The binder covered a patch of a DNA-formamidopyrimidine glycosylase family protein from Acetobacteraceae, where the face of a beta sheet meets several loops. This surface mixed exposed aromatic and aliphatic side chains with charged ones, mostly arginines. The binder was a helical miniprotein of 67 residues.

Target sequence, possibly a single domain of the protein: MPELPEVETVMRGMRVHLEGHTISHASTHHTGLRWPFPPGLAKALSGRRVGGFARRGKYILITLSGGMVALLHLGMSGRIVLSRPDADEPVAPPARPAHLVIETRAGARCGLVDPRRFGMVDLV

Starting binder: MLLEELKRLFEEFEKNESEEIFEKFEDAFFKYIKENGDEGYLELSEKEQFKIKRAFKWKAEYLKKKQ

A model of the two together, with the target as the first chain:
Amino acid sequence: MPELPEVETVMRGMRVHLEGHTISHASTHHTGLRWPFPPGLAKALSGRRVGGFARRGKYILITLSGGMVALLHLGMSGRIVLSRPDADEPVAPPARPAHLVIETRAGARCGLVDPRRFGMVDLV
Amino acid sequence: MLLEELKRLFEEFEKNESEEIFEKFEDAFFKYIKENGDEGYLELSEKEQFKIKRAFKWKAEYLKKKQ
């Protein structure tokens, strides 16, 4: 289970790849985790600029253009897999497909992988 | 027992929705899952699972307001 220092490290990694960038595409695998994704999550994310990141306990808050906030909790097994378009060697793909993927116009990718599905993604 | 503690904390949260009580409930919930695995979650009734989901949704809305 990710603890506070691990959640902080994950948030900072996401910030490095995503902050200030515009989401070009988002996709989901299945309709959610143990809690459903917000209806239309992928569509709602597409086209939005990532404004910033904050952590509140084990929750990661992502400010998006238009006053939207994405909320992320990694639960028991959630991991964030990050890559850049001009990375040296591609990171080996995860053993399972990411439940949520976002890509930026600059080509960065961010995937949520949560095998036990106790994490949460919400738009608030 | 962990299950009894989880149920007690959930009932306390329902009576007084606060961040302090939610955090105690949240810690108890993930401790319960750690000790009992996915099977422990599936043994919770649909009503209990719904209530837990509602509590986590409350936390999400609370955090947005603090933003």

The structures and binding outcomes described here were all computed, and none was measured. Each round was compared with the parent, meaning the best design up to that point.

Round 1 introduced E26L+K34R+K53R and left computed binding about level. In the binder's second helix, Leu26 gave up the hydrogen bond that Glu26 had made to target Tyr59, while the new arginine at position 34 lay against target Met76 as the lysine had. In the fourth helix, Arg53 kept contact with target Trp35, lost Pro36 and added a hydrogen bond to the backbone of target Arg34. Binder Phe29 also lost its contact with Trp35. Gains and losses may have cancelled, and the starting design remained the parent.

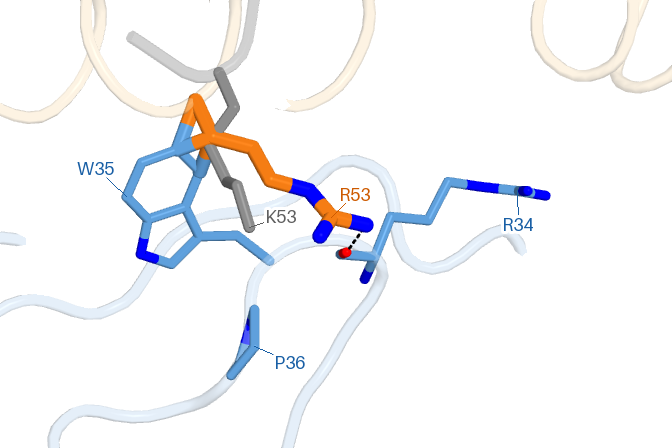
K53R beside target Arg34, Trp35 and Pro36, with the old side chain in gray, the new one in orange and target residues in blue. The close-ups each come from a single predicted structure, whose polar contacts are dashed; the text follows the consensus of the predictions, so the two can differ.

F56Y, in round 2, made no appreciable difference to predicted binding. Like the phenylalanine, the tyrosine in the fourth helix rested on target Trp35 and Met120, although neighbouring binder Lys57 no longer packed against target Asp122. The ring apparently did the work, and the added hydroxyl found no hydrogen bond on the target. The mutation was not kept.

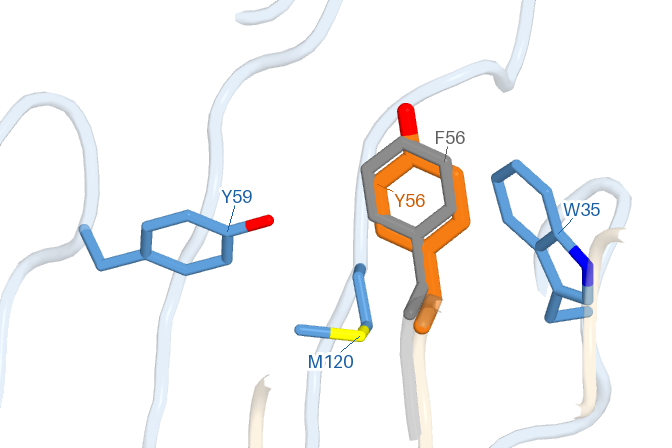
F56Y with target Trp35, Tyr59 and Met120.

With F30V+I33L+K64Q in round 3, computed binding fell sharply, and the variant could not be placed reliably on the target. In the parent's second helix, Phe30 had covered target Met1, His73, Gly75 and Met76, and Ile33 had met target Phe118. In the fourth, Lys64 had lain against target Val124 and hydrogen-bonded to its backbone. Valine is probably too small to replace a ring spanning four residues, but the three mutations were not tested separately.

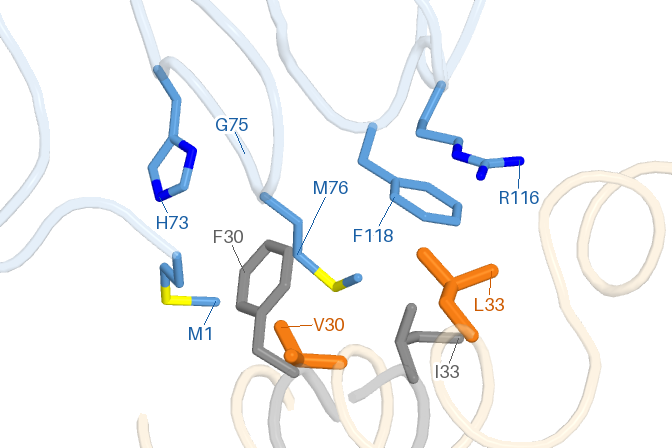
F30V and I33L near target Met1, His73, Gly75, Met76, Arg116 and Phe118.

Round 4 tried L63P, which was predicted to impair binding severely and gave no trustworthy complex. Binder Leu63 had reached from the fourth helix onto the target's sheet, among Arg56, Tyr59, Leu61 and Leu71. Proline lacks both that reach and the backbone NH a helix needs, so it likely harmed the packing and the helix together.

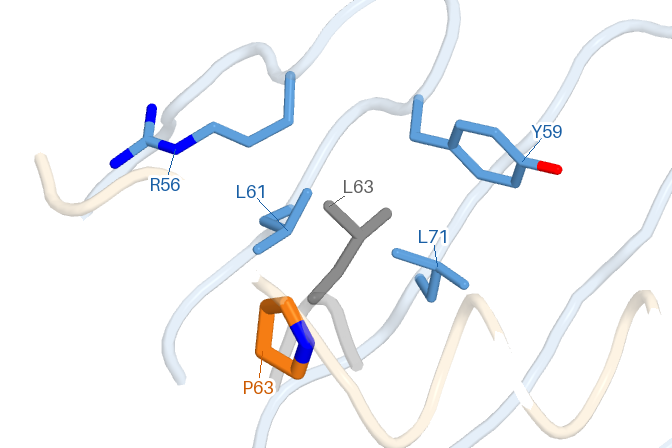
L63P laid onto the earlier design's pose, with target Arg56, Tyr59, Leu61 and Leu71.

In round 5, E61R raised computed binding and became the parent. Both the old and new side chains, in the fourth helix, only grazed target Val124. The one added contact was elsewhere, a hydrogen bond from binder Tyr41 to target Trp35. Reversing the charge may have suited the region around target Asp122, but the contacts at position 61 did not explain the gain.

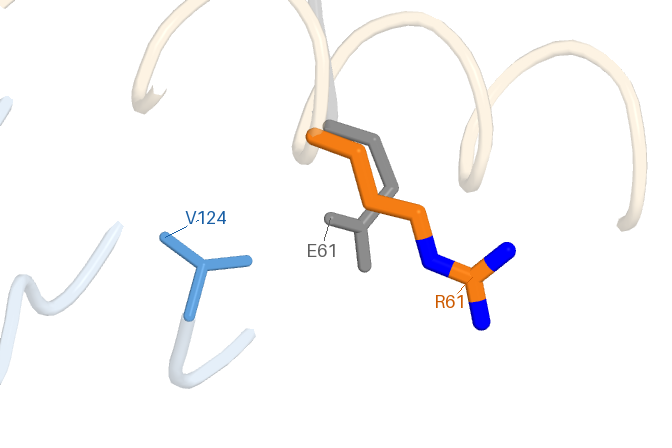
E61R next to target Val124.

Computed binding dropped steeply in round 6 with D38L+Y41H+L63E, leaving no dependable model of the complex. In the binder's third helix, Asp38 had formed salt bridges with target Arg34 and Arg116, and Tyr41 had lain against target Arg34 and Phe118 while hydrogen-bonding to Trp35. The variant removed that negative charge, shrank that ring and put an acid into the largely nonpolar site of binder Leu63. Any of these could have been costly.

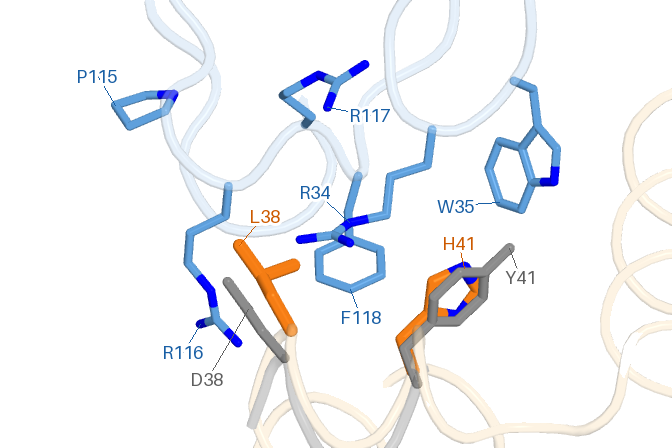
D38L and Y41H laid onto the earlier design's pose, near target Arg34, Trp35, Arg116 and Phe118.

A60D, the mutation in round 7, was predicted to impair binding greatly, and its placement on the target was uncertain. Binder Ala60, in the fourth helix, had fitted against target Leu71 and Asp122. Aspartate would bring extra bulk and a negative charge between a hydrophobic side chain and another acid, so crowding and repulsion were both plausible causes.

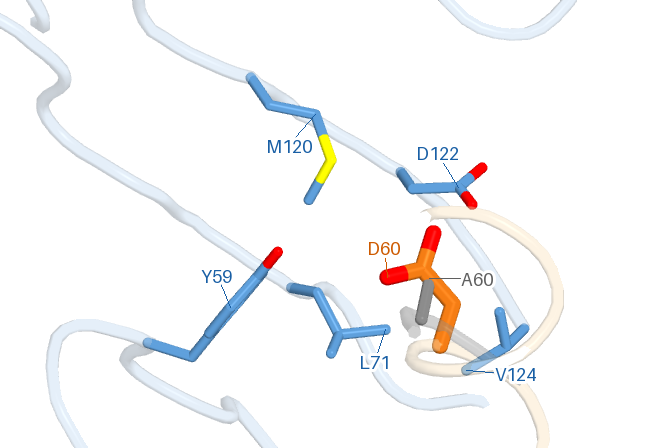
A60D among target Tyr59, Leu71, Met120, Asp122 and Val124.

Round 8 made L63Q, and computed binding went far down, again without a reliable bound structure. Glutamine is uncharged, close to leucine in size and comfortable in a helix. The loss therefore suggested that the patch around target Tyr59, Leu61 and Leu71 needed a nonpolar partner, and that helix disruption or charge need not have been the whole problem in the earlier variants at this position.

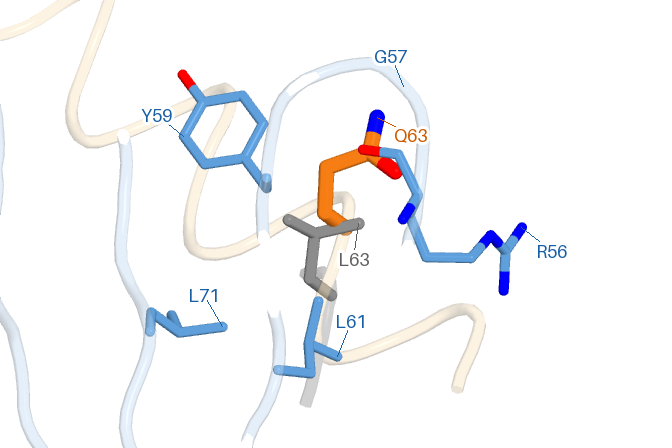
L63Q facing target Arg56, Tyr59, Leu61 and Leu71.

L63Y lowered computed binding in round 9, though less drastically than the other replacements of this leucine. The tyrosine still met target Arg56, Tyr59, Leu61 and Leu71, and the backbone of binder Lys66 gained a hydrogen bond to target Arg56. However, binder Tyr41 lost its hydrogen bond to target Trp35, and binder Ile52 lost its packing there. The ring seemed to supply enough nonpolar surface to hold the site, while its bulk may have shifted the binder. Leucine stayed.

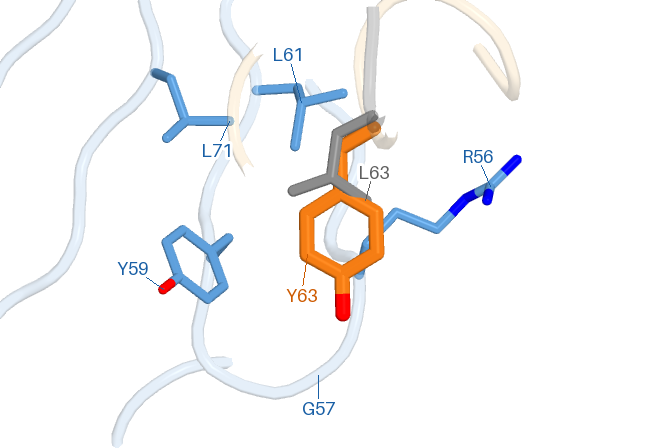
L63Y against target Arg56, Tyr59, Leu61 and Leu71.

Round 10 brought K53F and a large rise in computed binding. In the parent, Lys53 had packed only against target Trp35, whereas the phenylalanine covered both Trp35 and Pro36. Binder Lys57 also gained contact with target Met120. Tryptophan and proline rings make good partners for an aromatic face, which probably suited this loop better than a flexible, charged chain did. This variant, carrying E61R+K53F, became the parent.

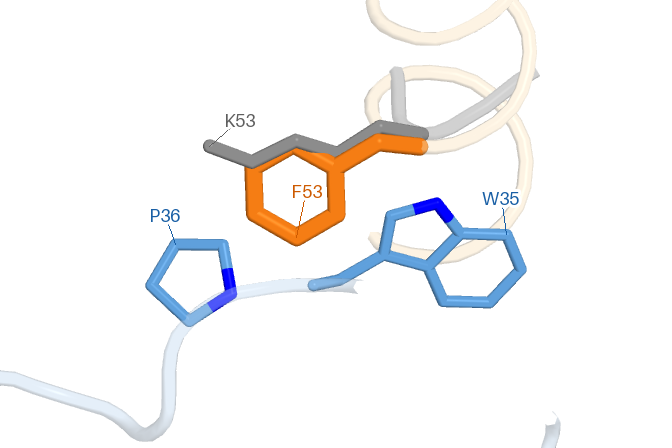
K53F beside target Trp35 and Pro36.

R61F was predicted to impair binding in round 11. The phenylalanine, like the arginine, scarcely reached target Val124, so the contacts offered no explanation. With glutamate and phenylalanine both faring worse than arginine, positive charge may have been what helped at this peripheral position.

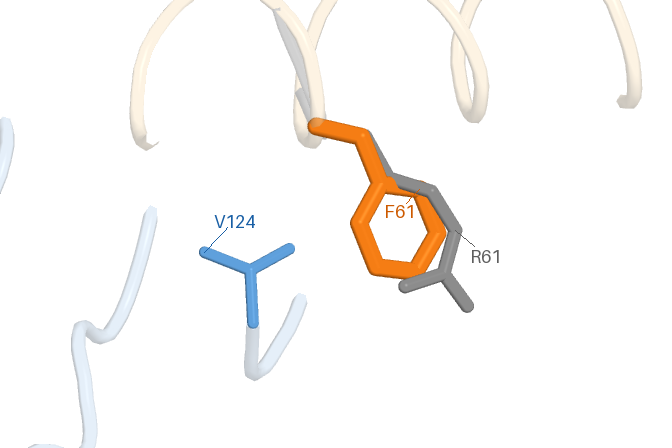
R61F near target Val124.

In round 12, F53V sent computed binding sharply down. Valine still touched target Trp35 but fell short of Pro36, and binder Lys57 lost its packing against target Met120 and Asp122. Hydrophobicity alone was apparently not enough at position 53. Valine offers much less surface than phenylalanine and is also less favorable in a helix.

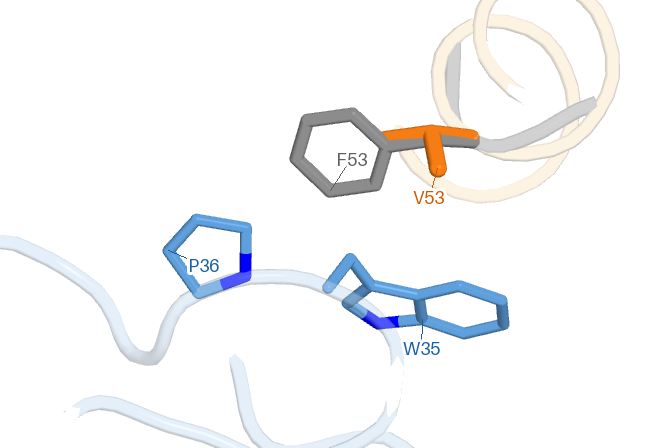
F53V with target Trp35 and Pro36.

A heavy loss of computed binding followed F13A in round 13. Neither side chain, in the binder's first helix, made a lasting contact with the target. Even so, binder Lys57 lost its contact with target Met120, and binder Leu63 lost its contact with target Leu61. Phe13 may have supported the helical bundle, so that removing its ring disturbed the helices facing the target.

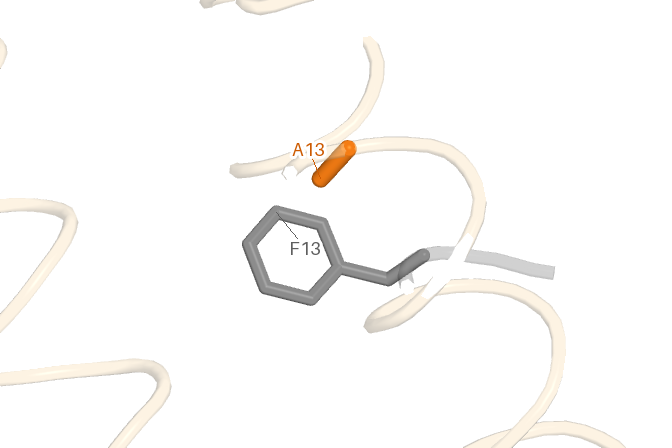
F13A, with no target residue close enough to be drawn.

Round 14 combined F22V+E26L+G40A, and computed binding went down. In the second helix, Val22 lost the marginal contact of Phe22 with target Tyr59, and Leu26 only brushed that tyrosine, where Glu26 had both packed and hydrogen-bonded. Position 40, in the third helix, stayed clear of the target. New packing of binder Asp38 against target Arg116 and Phe118, and of binder Tyr41 against target Trp35, did not compensate. A looser hold on Tyr59 was a possible cause, although E26L had also been part of the neutral combination in round 1.

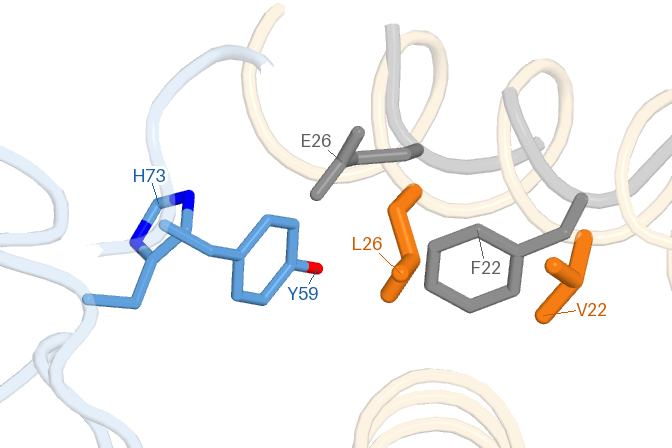
E26L and F22V near target Tyr59 and His73.

F53Y, in round 15, was predicted to impair binding, though less than valine had. The ring still covered target Trp35 and Pro36, but binder Lys57 lost contact with target Met120 and binder Gln67 with target Leu61. The hydroxyl made no hydrogen bond to the target, and accommodating it may have nudged the fourth helix. Phenylalanine was retained.

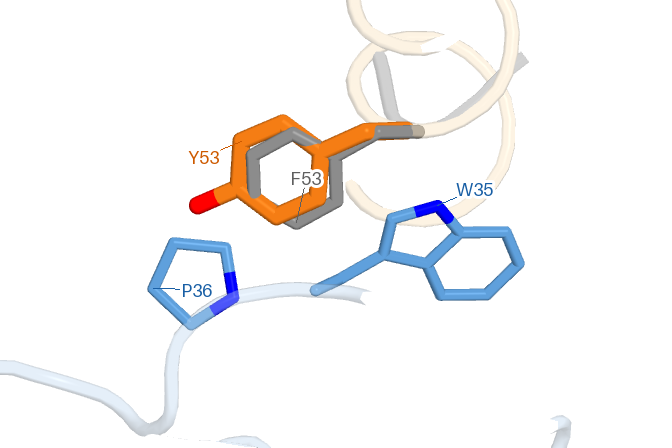
F53Y against target Trp35 and Pro36.

Computed binding declined with E26Y in round 16. The new tyrosine packed against target Tyr59 and His73 and hydrogen-bonded to His73, but the glutamate's hydrogen bond to Tyr59 was gone. That particular bond, or the negative charge, may have been worth more than the added contact surface.

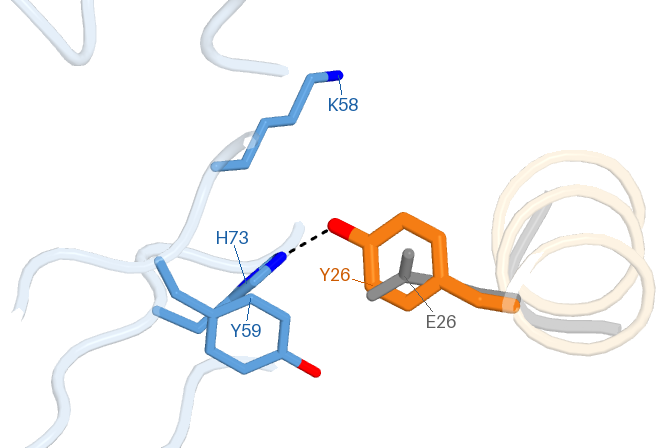
E26Y with target Lys58, Tyr59 and His73.

Round 17 tested F22Y, which also reduced computed binding. Binder Tyr22 formed its own hydrogen bond to target Tyr59, while binder Glu26 left Tyr59 and bonded to target His73. Binder Phe53 also came away from target Pro36. The new hydroxyl appeared to compete with the glutamate, replacing an existing interaction at some cost to packing.

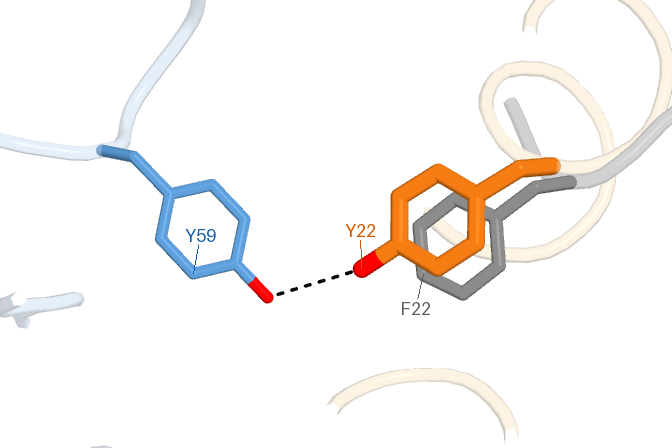
F22Y beside target Tyr59.

K7R+F25A+L42D, in round 18, was predicted to improve binding and was kept. Binder positions 7 and 25, in the first and second helices, had no persistent contact with the target before or after. In the third helix, Leu42 had been at the edge of contact with target Arg34, and Asp42 formed a salt bridge with it, joining binder Asp38. A second acid beside this basic loop was the most direct explanation, but no variant isolated it from the other two mutations.

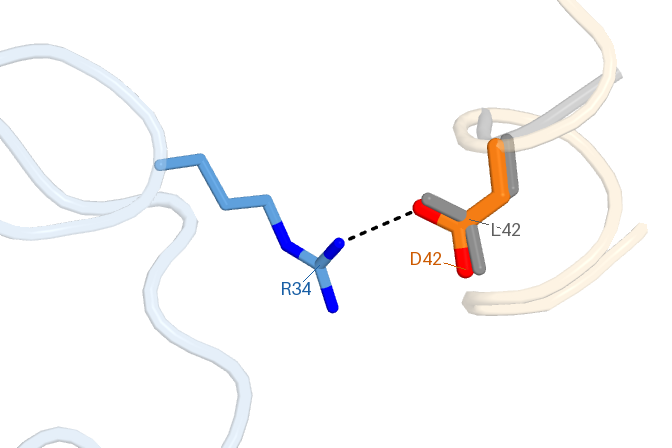
L42D next to target Arg34.

The best design overall carried K7R+F25A+L42D+K53F+E61R. Its computed binding was far above that of the starting binder, and its interface was predicted with confidence.

Final binder: MLLEELRRLFEEFEKNESEEIFEKAEDAFFKYIKENGDEGYDELSEKEQFKIFRAFKWKARYLKKKQ

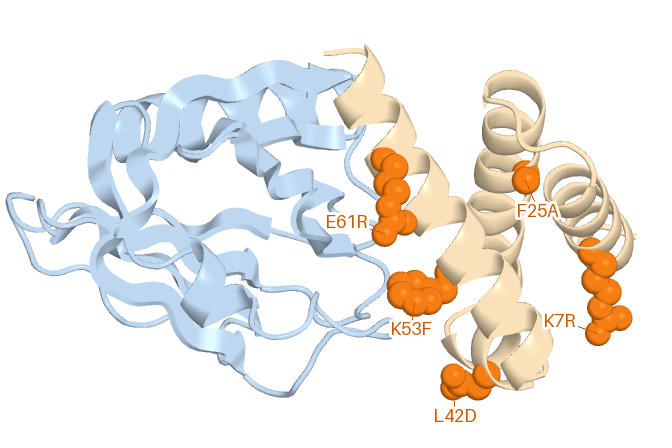
The whole final complex, with the target in pale blue, the binder in pale orange and the side chains that differ from the start as orange spheres.

For this target, the predictions favored nonpolar packing on both the loops and the sheet. Binder position 53 did best with phenylalanine over target Trp35 and Pro36, position 63 with leucine against target Tyr59, Leu61 and Leu71, and position 60 with a small, uncharged alanine facing target Leu71 and Asp122. Position 56 accepted either phenylalanine or tyrosine. Binder Phe29, Phe30, Ile33 and Tyr41 covered the loops bearing target Trp35, Met76 and Phe118, though none was tested alone.

Around this packing, the favored design placed acids at binder positions 38 and 42 toward target Arg34, with Asp38 also reaching Arg116. It paired binder Glu26 with target Tyr59, Lys57 with target Asp122 and Lys64 with the backbone of target Gly67 and Val124. Arginine was preferred at binder position 61 and phenylalanine at 13, despite little or no direct contact. The predictions argued against proline, polar residues or a bulky ring at 63, an acid at 60, a small side chain at 53, and tyrosine at 22, 26 or 53, even where it offered a new hydrogen bond.